Client: The target is antibiotic biosynthesis monooxygenase from Hyphomicrobiales: MIVSLIATLMAHPETREELFRLLVDQVGPTRAEHGCIDYNLHIDASDPCVFVFYENWESQADLDAHMKMPHLEPLLSQIDRLLAKPIEMWRLQPAELAATG

The starting design is a nanobody: EVQLVESGGGLVQPGGSLTLSCAASGFTFSDYVMAWYRQAPGKKRELVAYIFVIGFTQYMKSVKGRFTISRDNAKNSVYLQMNSLRAEDTAVYYCAADRVVSPPKYWGQGTLVTVSS

Modelled complex:
Amino acid sequence: MIVSLIATLMAHPETREELFRLLVDQVGPTRAEHGCIDYNLHIDASDPCVFVFYENWESQADLDAHMKMPHLEPLLSQIDRLLAKPIEMWRLQPAELAATG
Amino acid sequence: EVQLVESGGGLVQPGGSLTLSCAASGFTFSDYVMAWYRQAPGKKRELVAYIFVIGFTQYMKSVKGRFTISRDNAKNSVYLQMNSLRAEDTAVYYCAADRVVSPPKYWGQGTLVTVSS
């Protein structure tokens, strides 16, 4: 079953550029991972310190493997310092779940 | 049958320390993000700390430098070392788990921490 999620990261003003560079550097390697369907980085239209990933993975196992990938280390090792508040993630499912038979 | 069982809560004086423990079962512990949340009387449940599957951590601002989250994958356990405790830390503390950081799918029943001042 496809796993969909939104991840929201809020930088401090003074860490914004550093965070942005690290997030951009994640896109290529993550899109190359097995089971990555979508890995799309967005910037909030009103607050340049707020970043959002929209992600789709072919399975929970593929997302689990992603969370252990070495290319995440430059971001995750610094994430507590870089973010103004802890990362937020929302797991999503299609709103039309009841329509199929 | 997922179980998260907290222990280590109690009464402590301001400036004191406590270690909370959470024993987990019913899932592959090393695949899960573990967290501590707390809920003070009359307040919303709030995140205290996360620990990612590869061991990196995040803390809420008010506890940084005082609290430390850690995990032991061999013992299927997560811990919260709480130092320099203050009256505002009084709450029921919950262990939580999910494959993502928020909102958690699994919750413990909670352990009460009272800091009297």

Consultant: All structures, and all verdicts on whether a swap helps, harms or preserves binding, are computed rather than measured.

Client: Numbering sequentially along each chain, the first trial changes the binder's isoleucine 54 to tryptophan, in CDR2. What happens?

Consultant: The variant is a far poorer predicted binder. Ile54 rests against the target's Lys68 and Leu76, whereas with tryptophan the nanobody has no reliable placement. The double ring is probably too bulky for that spot. The starting design remains the running best.

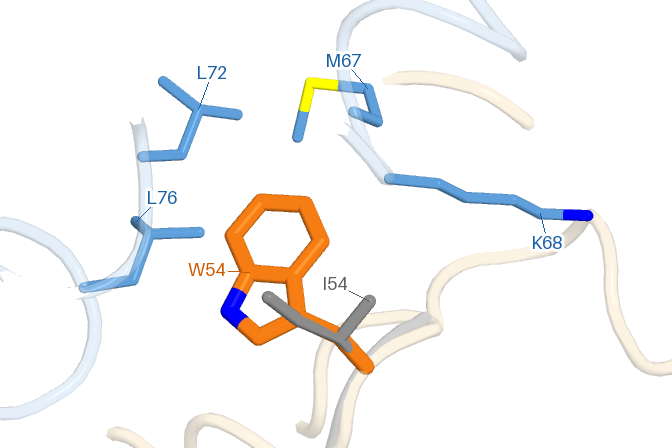
Isoleucine 54 to tryptophan, overlaid on the earlier pose, with the old side chain gray, the new one orange and target residues Met67, Lys68, Leu72 and Leu76 blue. Throughout, dashed lines are the polar contacts of just the one model drawn; the text goes by what most predictions agree on, which may be fewer bonds.

Client: What about phenylalanine 56 to histidine in CDR2, with valine 100 to glutamate in CDR3?

Consultant: That ranks far lower. Phe56 lies against the target's Glu73, Leu76 and Ser77, and Val100 against its Met89; the replacements' contacts are uncertain. Both swaps put polar groups where hydrophobic ones meet the target, so either could be responsible.

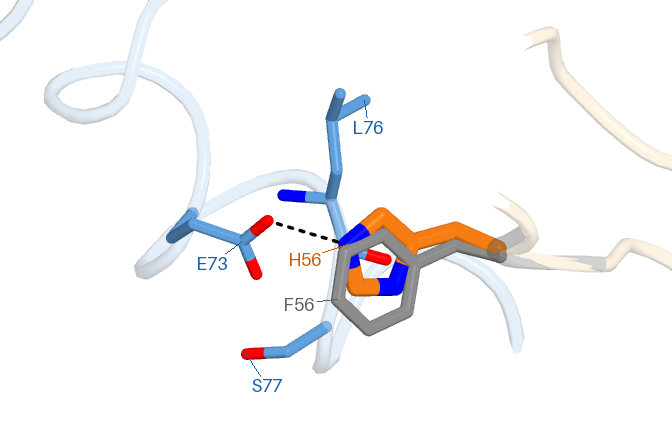
Phenylalanine 56 to histidine, beside target Glu73, Leu76 and Ser77.

Client: And serine 30 to arginine in CDR1, with valine 100 to tyrosine?

Consultant: The modelled interface deteriorates. Ser30 only grazes target Lys68, and the variant has no dependable pose. Arginine might repel that lysine, or tyrosine might be too large for valine's place against target Met89.

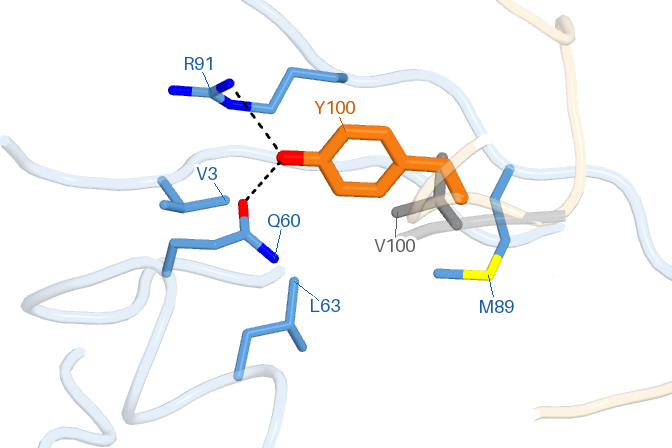
Valine 100 to tyrosine, with target Leu63, Met89 and Arg91 among its neighbours.

Client: Suppose we change phenylalanine 56 to arginine and, in CDR3, aspartate 98 to tyrosine and arginine 99 to leucine.

Consultant: The result is a much poorer predicted binder, with no clear docking position. Asp98 has no consistent contact to lose, but Arg99 lies against the target's Gln60 and Asp64 and forms a salt bridge with the latter. Leucine cannot keep that charge pair, and the ring at binder position 56 disappears too.

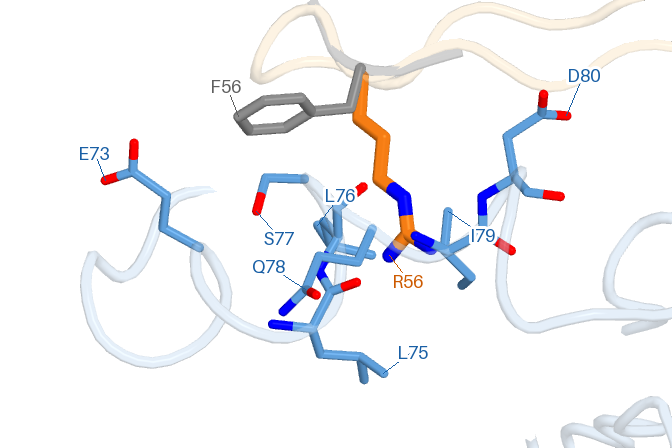
Phenylalanine 56 to arginine, overlaid on the earlier pose near target Glu73, Leu76 and Ser77.

Client: How does isoleucine 54 to asparagine fare alongside arginine 99 to glutamate?

Consultant: It ranks far lower, and its contacts cannot be assigned. Asparagine offers target Leu76 less hydrophobic surface, while glutamate would bring a negative charge toward target Asp64. This trial cannot separate the two effects.

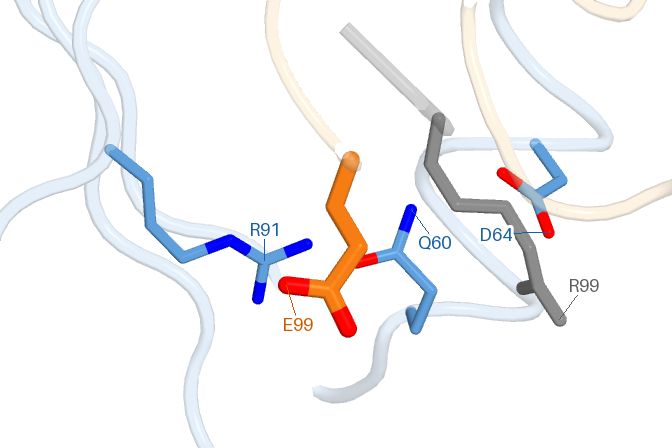
Arginine 99 to glutamate, with target Gln60, Asp64 and Arg91.

Client: And arginine 99 to glutamate alone?

Consultant: The modelled interface deteriorates sharply, so this swap is enough to do the damage. No trustworthy pose emerges, but the likely cause is that the salt bridge with target Asp64 gives way to repulsion between two acids.

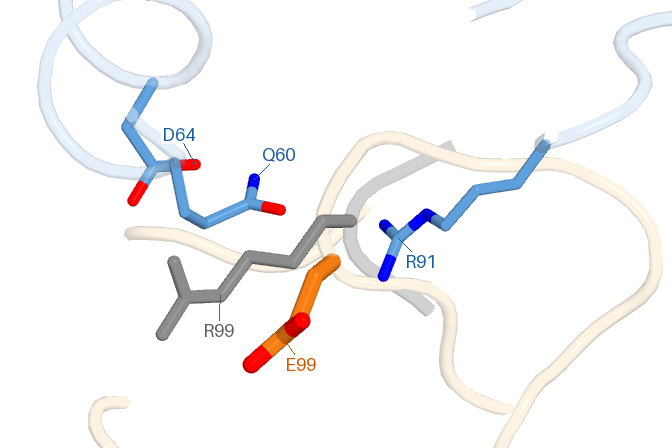
Arginine 99 to glutamate, overlaid on the earlier pose beside target Gln60, Asp64 and Arg91.

Client: In CDR1, what comes of serine 30 to aspartate with aspartate 31 to threonine?

Consultant: A poorer predicted binder, of uncertain placement. The binder's Asp31 sits near the like charge of target Asp64, but also forms a salt bridge with target Lys68. Threonine would remove both the repulsion and the attraction. The bridge may matter more, with an acid at binder position 30 unable to stand in for it.

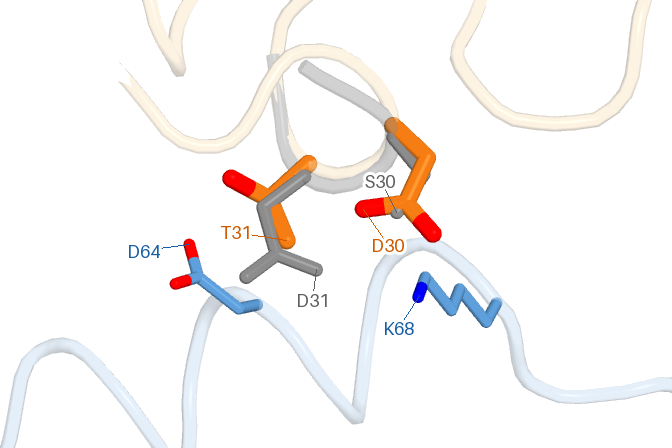
Serine 30 to aspartate and aspartate 31 to threonine, near target Asp64 and Lys68.

Client: Take three CDR2 swaps: isoleucine 54 to leucine, phenylalanine 56 to tyrosine and tyrosine 59 to phenylalanine.

Consultant: This ranks higher and becomes the running best. Leu54 keeps target Lys68 but loses Leu76, and Tyr56 keeps target Leu76 and Ser77 but loses Glu73. Binder residue 59 hydrogen bonds to target Asp80 through its backbone, so the bond survives the loss of the hydroxyl. All three swaps are conservative, but the contacts don't explain the gain, and none can be credited alone.

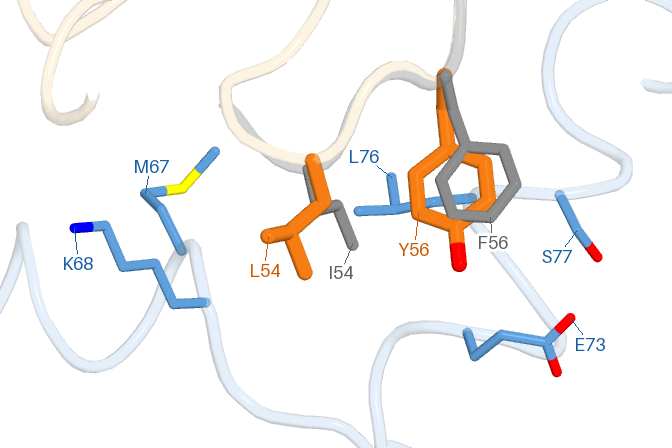
Phenylalanine 56 to tyrosine and isoleucine 54 to leucine, with target Lys68, Glu73, Leu76 and Ser77.

Client: From there, what does glutamine 58 to valine do in CDR2?

Consultant: It makes a poorer predicted binder. Gln58 touches the target's Ile79, Asp80 and Pro86 and hydrogen bonds to the backbone of its Ile87. Valine retains only the proline contact, presumably because it lacks both the reach and the amide.

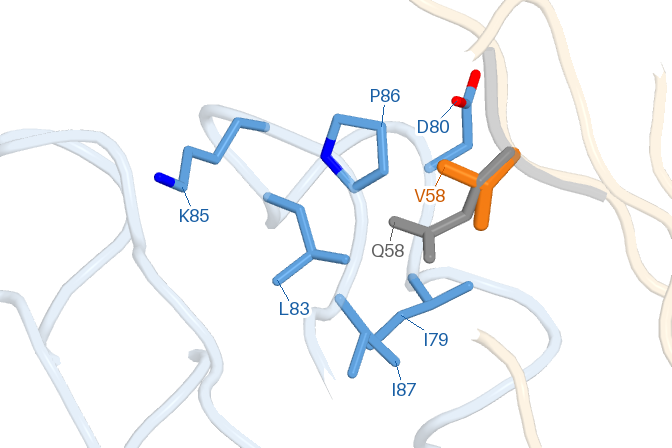
Glutamine 58 to valine, facing target Ile79, Asp80, Pro86 and Ile87.

Client: What about serine 30 to aspartate, phenylalanine 52 to alanine and arginine 99 to lysine?

Consultant: Together they rank far lower, with no convincing pose. Phe52, in CDR2, meets the target's Met67 and Leu76, and alanine would probably leave a gap there. Lysine keeps the positive charge but not arginine's broad hydrogen-bonding tip; whether it could serve alone is untested.

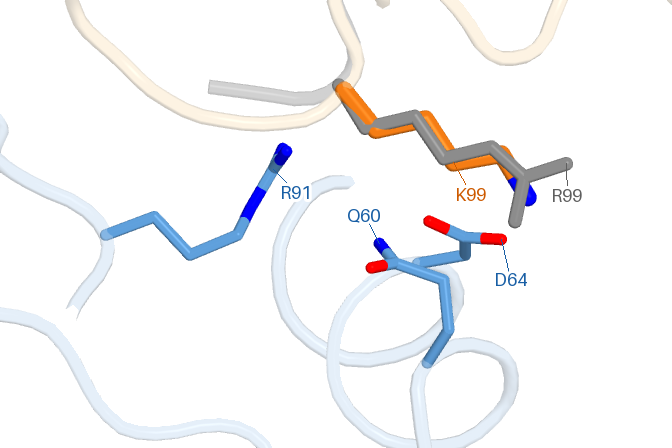
Arginine 99 to lysine, overlaid on the earlier pose with target Gln60, Asp64 and Arg91.

Client: How about tyrosine 50 to valine, in CDR2?

Consultant: The ranking is essentially unchanged, so the running best keeps tyrosine. Tyr50 contacts the target's Pro86 and Ile87 and hydrogen bonds to the latter's backbone. Valine makes no lasting contact, but the binder's Phe52 now reaches target Ile87, which may offset the loss.

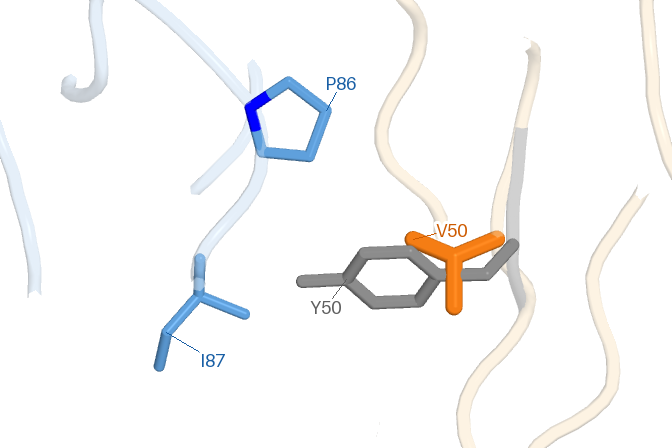
Tyrosine 50 to valine, beside target Pro86 and Ile87.

Client: Next is leucine 54 to tyrosine, threonine 57 to serine and arginine 99 to alanine.

Consultant: The modelled interface deteriorates badly, leaving the new contacts unknown. Alanine cannot bridge to target Asp64, and tyrosine may crowd the place where Leu54 meets target Lys68, as tryptophan seems to. Thr57, in CDR2, only brushes the target's Ile79 and Asp80, making its swap a less obvious suspect.

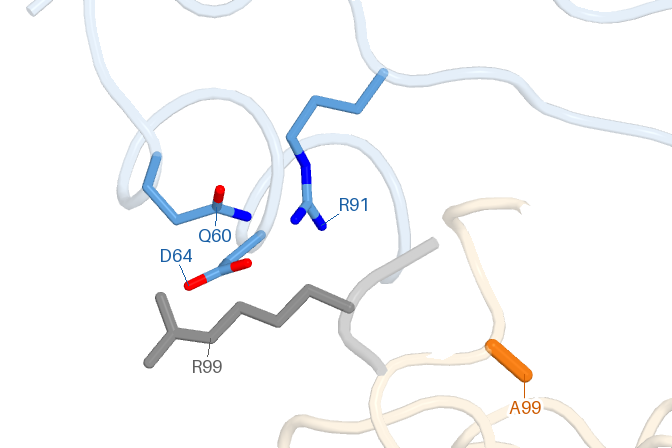
Arginine 99 to alanine, overlaid on the earlier pose near target Gln60, Asp64 and Arg91.

Client: And glutamine 58 to phenylalanine, phenylalanine 59 to tyrosine and arginine 99 to glutamate?

Consultant: That is a far poorer predicted binder, and it cannot be placed reliably. Phe58 could not make glutamine's hydrogen bond to target Ile87, while Tyr59 simply restores the starting residue. The charge reversal facing target Asp64 is very damaging by itself in the starting design, so we learn little about the other two swaps.

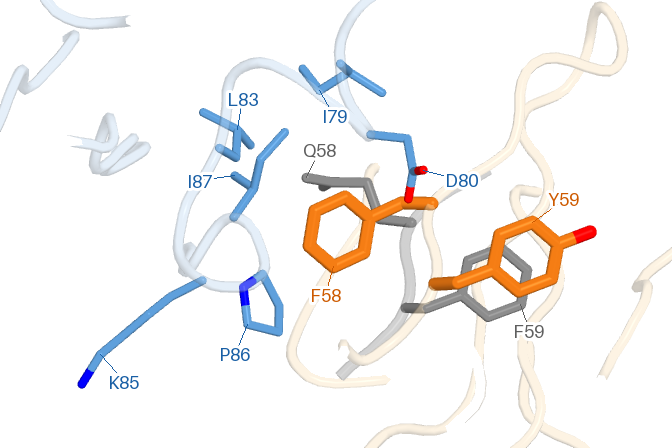
Glutamine 58 to phenylalanine and phenylalanine 59 to tyrosine, with target Ile79, Asp80, Pro86 and Ile87.

Client: What does tyrosine 50 to leucine give?

Consultant: The modelled interface improves, and Leu50 joins the running best. Leucine gives up the hydrogen bond and packing with target Ile87 and only skims target Pro86, while the binder's Phe52 picks up the Ile87 contact. Leucine may help that ring settle, but valine brings the same new contact without a gain, so the contacts leave the difference unexplained.

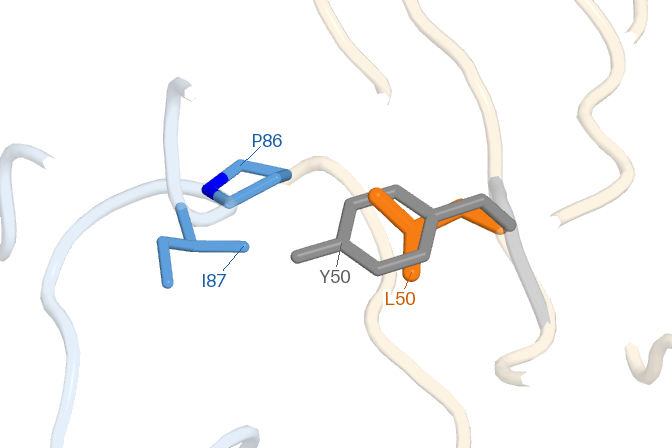
Tyrosine 50 to leucine, beside target Pro86 and Ile87.

Client: Staying in CDR2, what about phenylalanine 52 to glutamine with valine 53 to phenylalanine?

Consultant: The pair ranks far lower and yields no settled pose. In the running best, Phe52 sits among the target's Met67, Leu76, Ile79 and Ile87, and Val53 touches that same methionine. A polar amide probably suits this hydrophobic patch poorly, and a ring may not fit in valine's place.

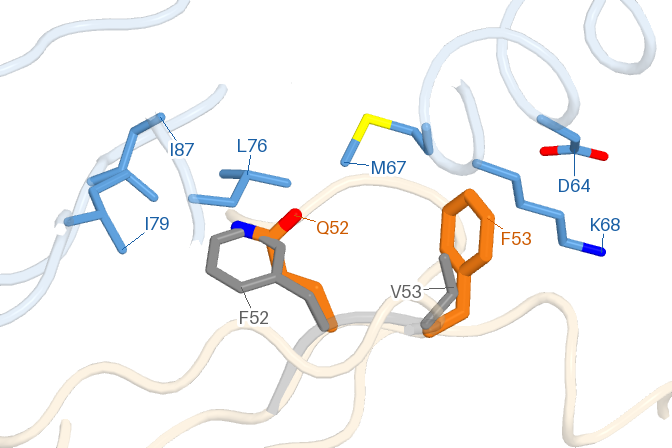
Phenylalanine 52 to glutamine and valine 53 to phenylalanine, overlaid on the earlier pose with target Met67, Leu76, Ile79 and Ile87.

Client: And phenylalanine 52 to glutamate?

Consultant: A much poorer predicted binder results from that one swap. Its pose is uncertain, but glutamate would lose the ring's packing and put a charge among four hydrophobic target side chains. Taking a carboxylate out of water without giving it a partner is generally costly.

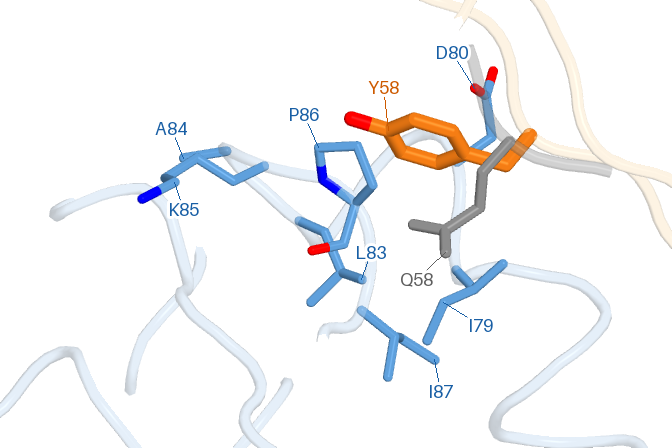
Glutamine 58 to tyrosine, facing target Ile79, Asp80, Pro86 and Ile87.

Client: That follows another trial on the same running best, glutamine 58 to tyrosine. How does that one compare?

Consultant: It also ranks far lower, with no dependable placement. Here Gln58 hydrogen bonds to the backbones of the target's Ile79 and Ile87, and a bulky, rigid ring is unlikely to reproduce both bonds. Neither Tyr58 nor Glu52 is carried forward.

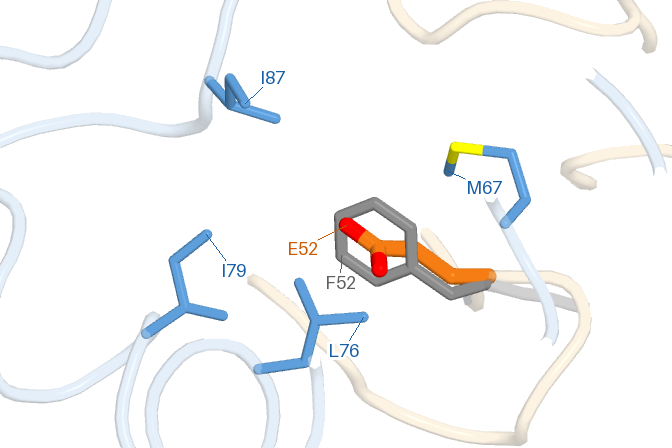
Phenylalanine 52 to glutamate, overlaid on the earlier pose among target Met67, Leu76, Ile79 and Ile87.

Client: What happens with leucine 54 to isoleucine and threonine 57 to serine?

Consultant: This is a better predicted binder, and both swaps enter the running best. Ile54 keeps target Lys68 and regains Leu76, while Ser57, like threonine, hardly meets the target's Ile79 and Asp80. Nearby, the binder's Tyr56 gains packing and a hydrogen bond with target Glu73, though its Phe52 loses target Met67. The added contacts plausibly explain the gain, but neither swap is isolated.

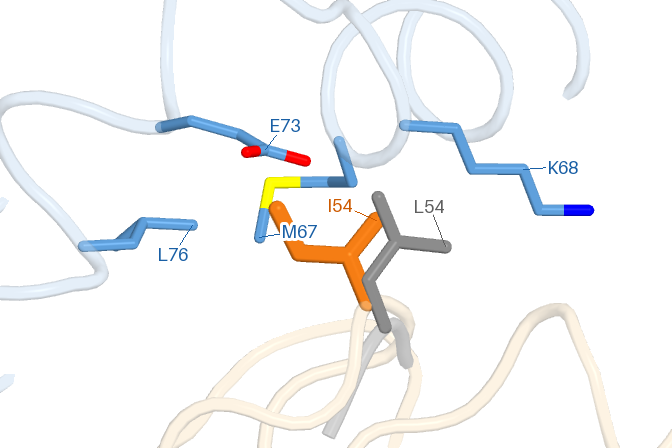
Leucine 54 to isoleucine, with target Met67, Lys68, Glu73 and Leu76.

Client: And isoleucine 54 to leucine with tyrosine 56 to glutamate?

Consultant: The modelled interface deteriorates greatly. Leu54 again holds target Lys68 but loses Leu76. Glu56 touches only target Leu76, giving up the target's Ser77 and Glu73, hydrogen bond included. Losing the ring and placing an acid near that glutamate probably both hurt, although the leucine may contribute.

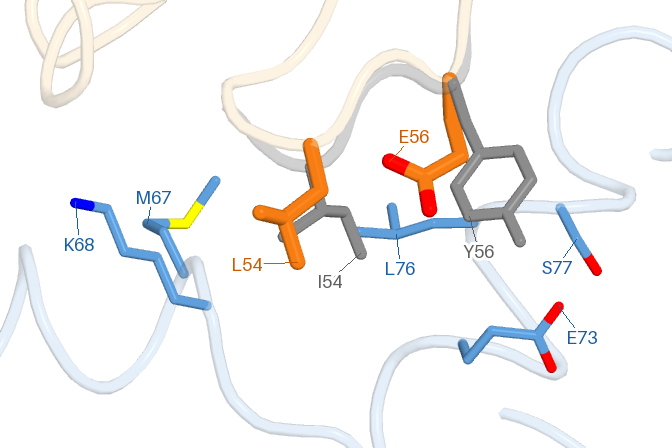
Tyrosine 56 to glutamate and isoleucine 54 to leucine, near target Lys68, Glu73, Leu76 and Ser77.

Client: Which design is best overall?

Consultant: The one carrying Leu50, Tyr56, Ser57 and Phe59, with Ile54 as at the start. It ranks far higher than the starting design, and its interface is predicted with confidence.

Its sequence is: EVQLVESGGGLVQPGGSLTLSCAASGFTFSDYVMAWYRQAPGKKRELVALIFVIGYSQFMKSVKGRFTISRDNAKNSVYLQMNSLRAEDTAVYYCAADRVVSPPKYWGQGTLVTVSS

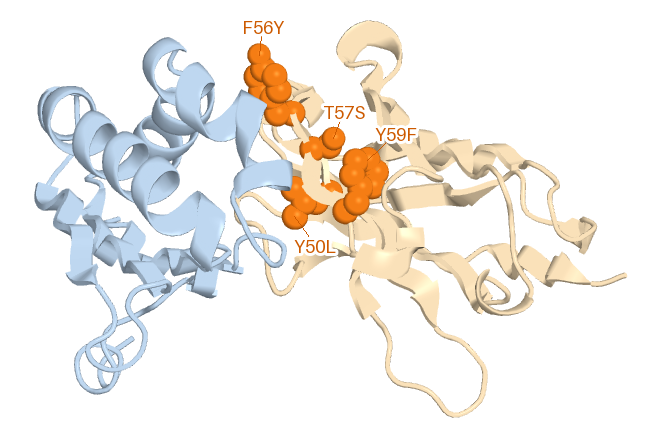
The whole final complex, with the target pale blue, the binder pale orange and side chains that differ from the start as orange spheres.

Client: So what does this target want from a binder?

Consultant: The predictions favor a hydrophobic centre supplied by CDR2. Phe52 covers the target's Leu76, Ile79 and Ile87, while compact aliphatic residues at binder positions 53 and 54 meet the target's Met67, Lys68 and Leu76. An aromatic ring suits binder position 56, where tyrosine can also hydrogen bond to target Glu73. At position 50, leucine is preferred despite making little contact.

Around that centre, they favor matched polar groups: Gln58 bonding to the target's backbone, Arg99 pairing with target Asp64, and probably Asp31 pairing with target Lys68. The best design also holds target Asp80 through its own framework Lys64 and the backbone of Phe59, rests Leu47 on target Pro86, and sets Val100 and Val101 against target Met89, though no trial isolates those contacts.

The clearest things to avoid in the binder are an acid at 52 or 99, a very large ring at 54, and valine or tyrosine in place of Gln58. Charged residues at 56 and charged or bulky ones at 100 also look unfavorable, though that evidence comes only from combined swaps.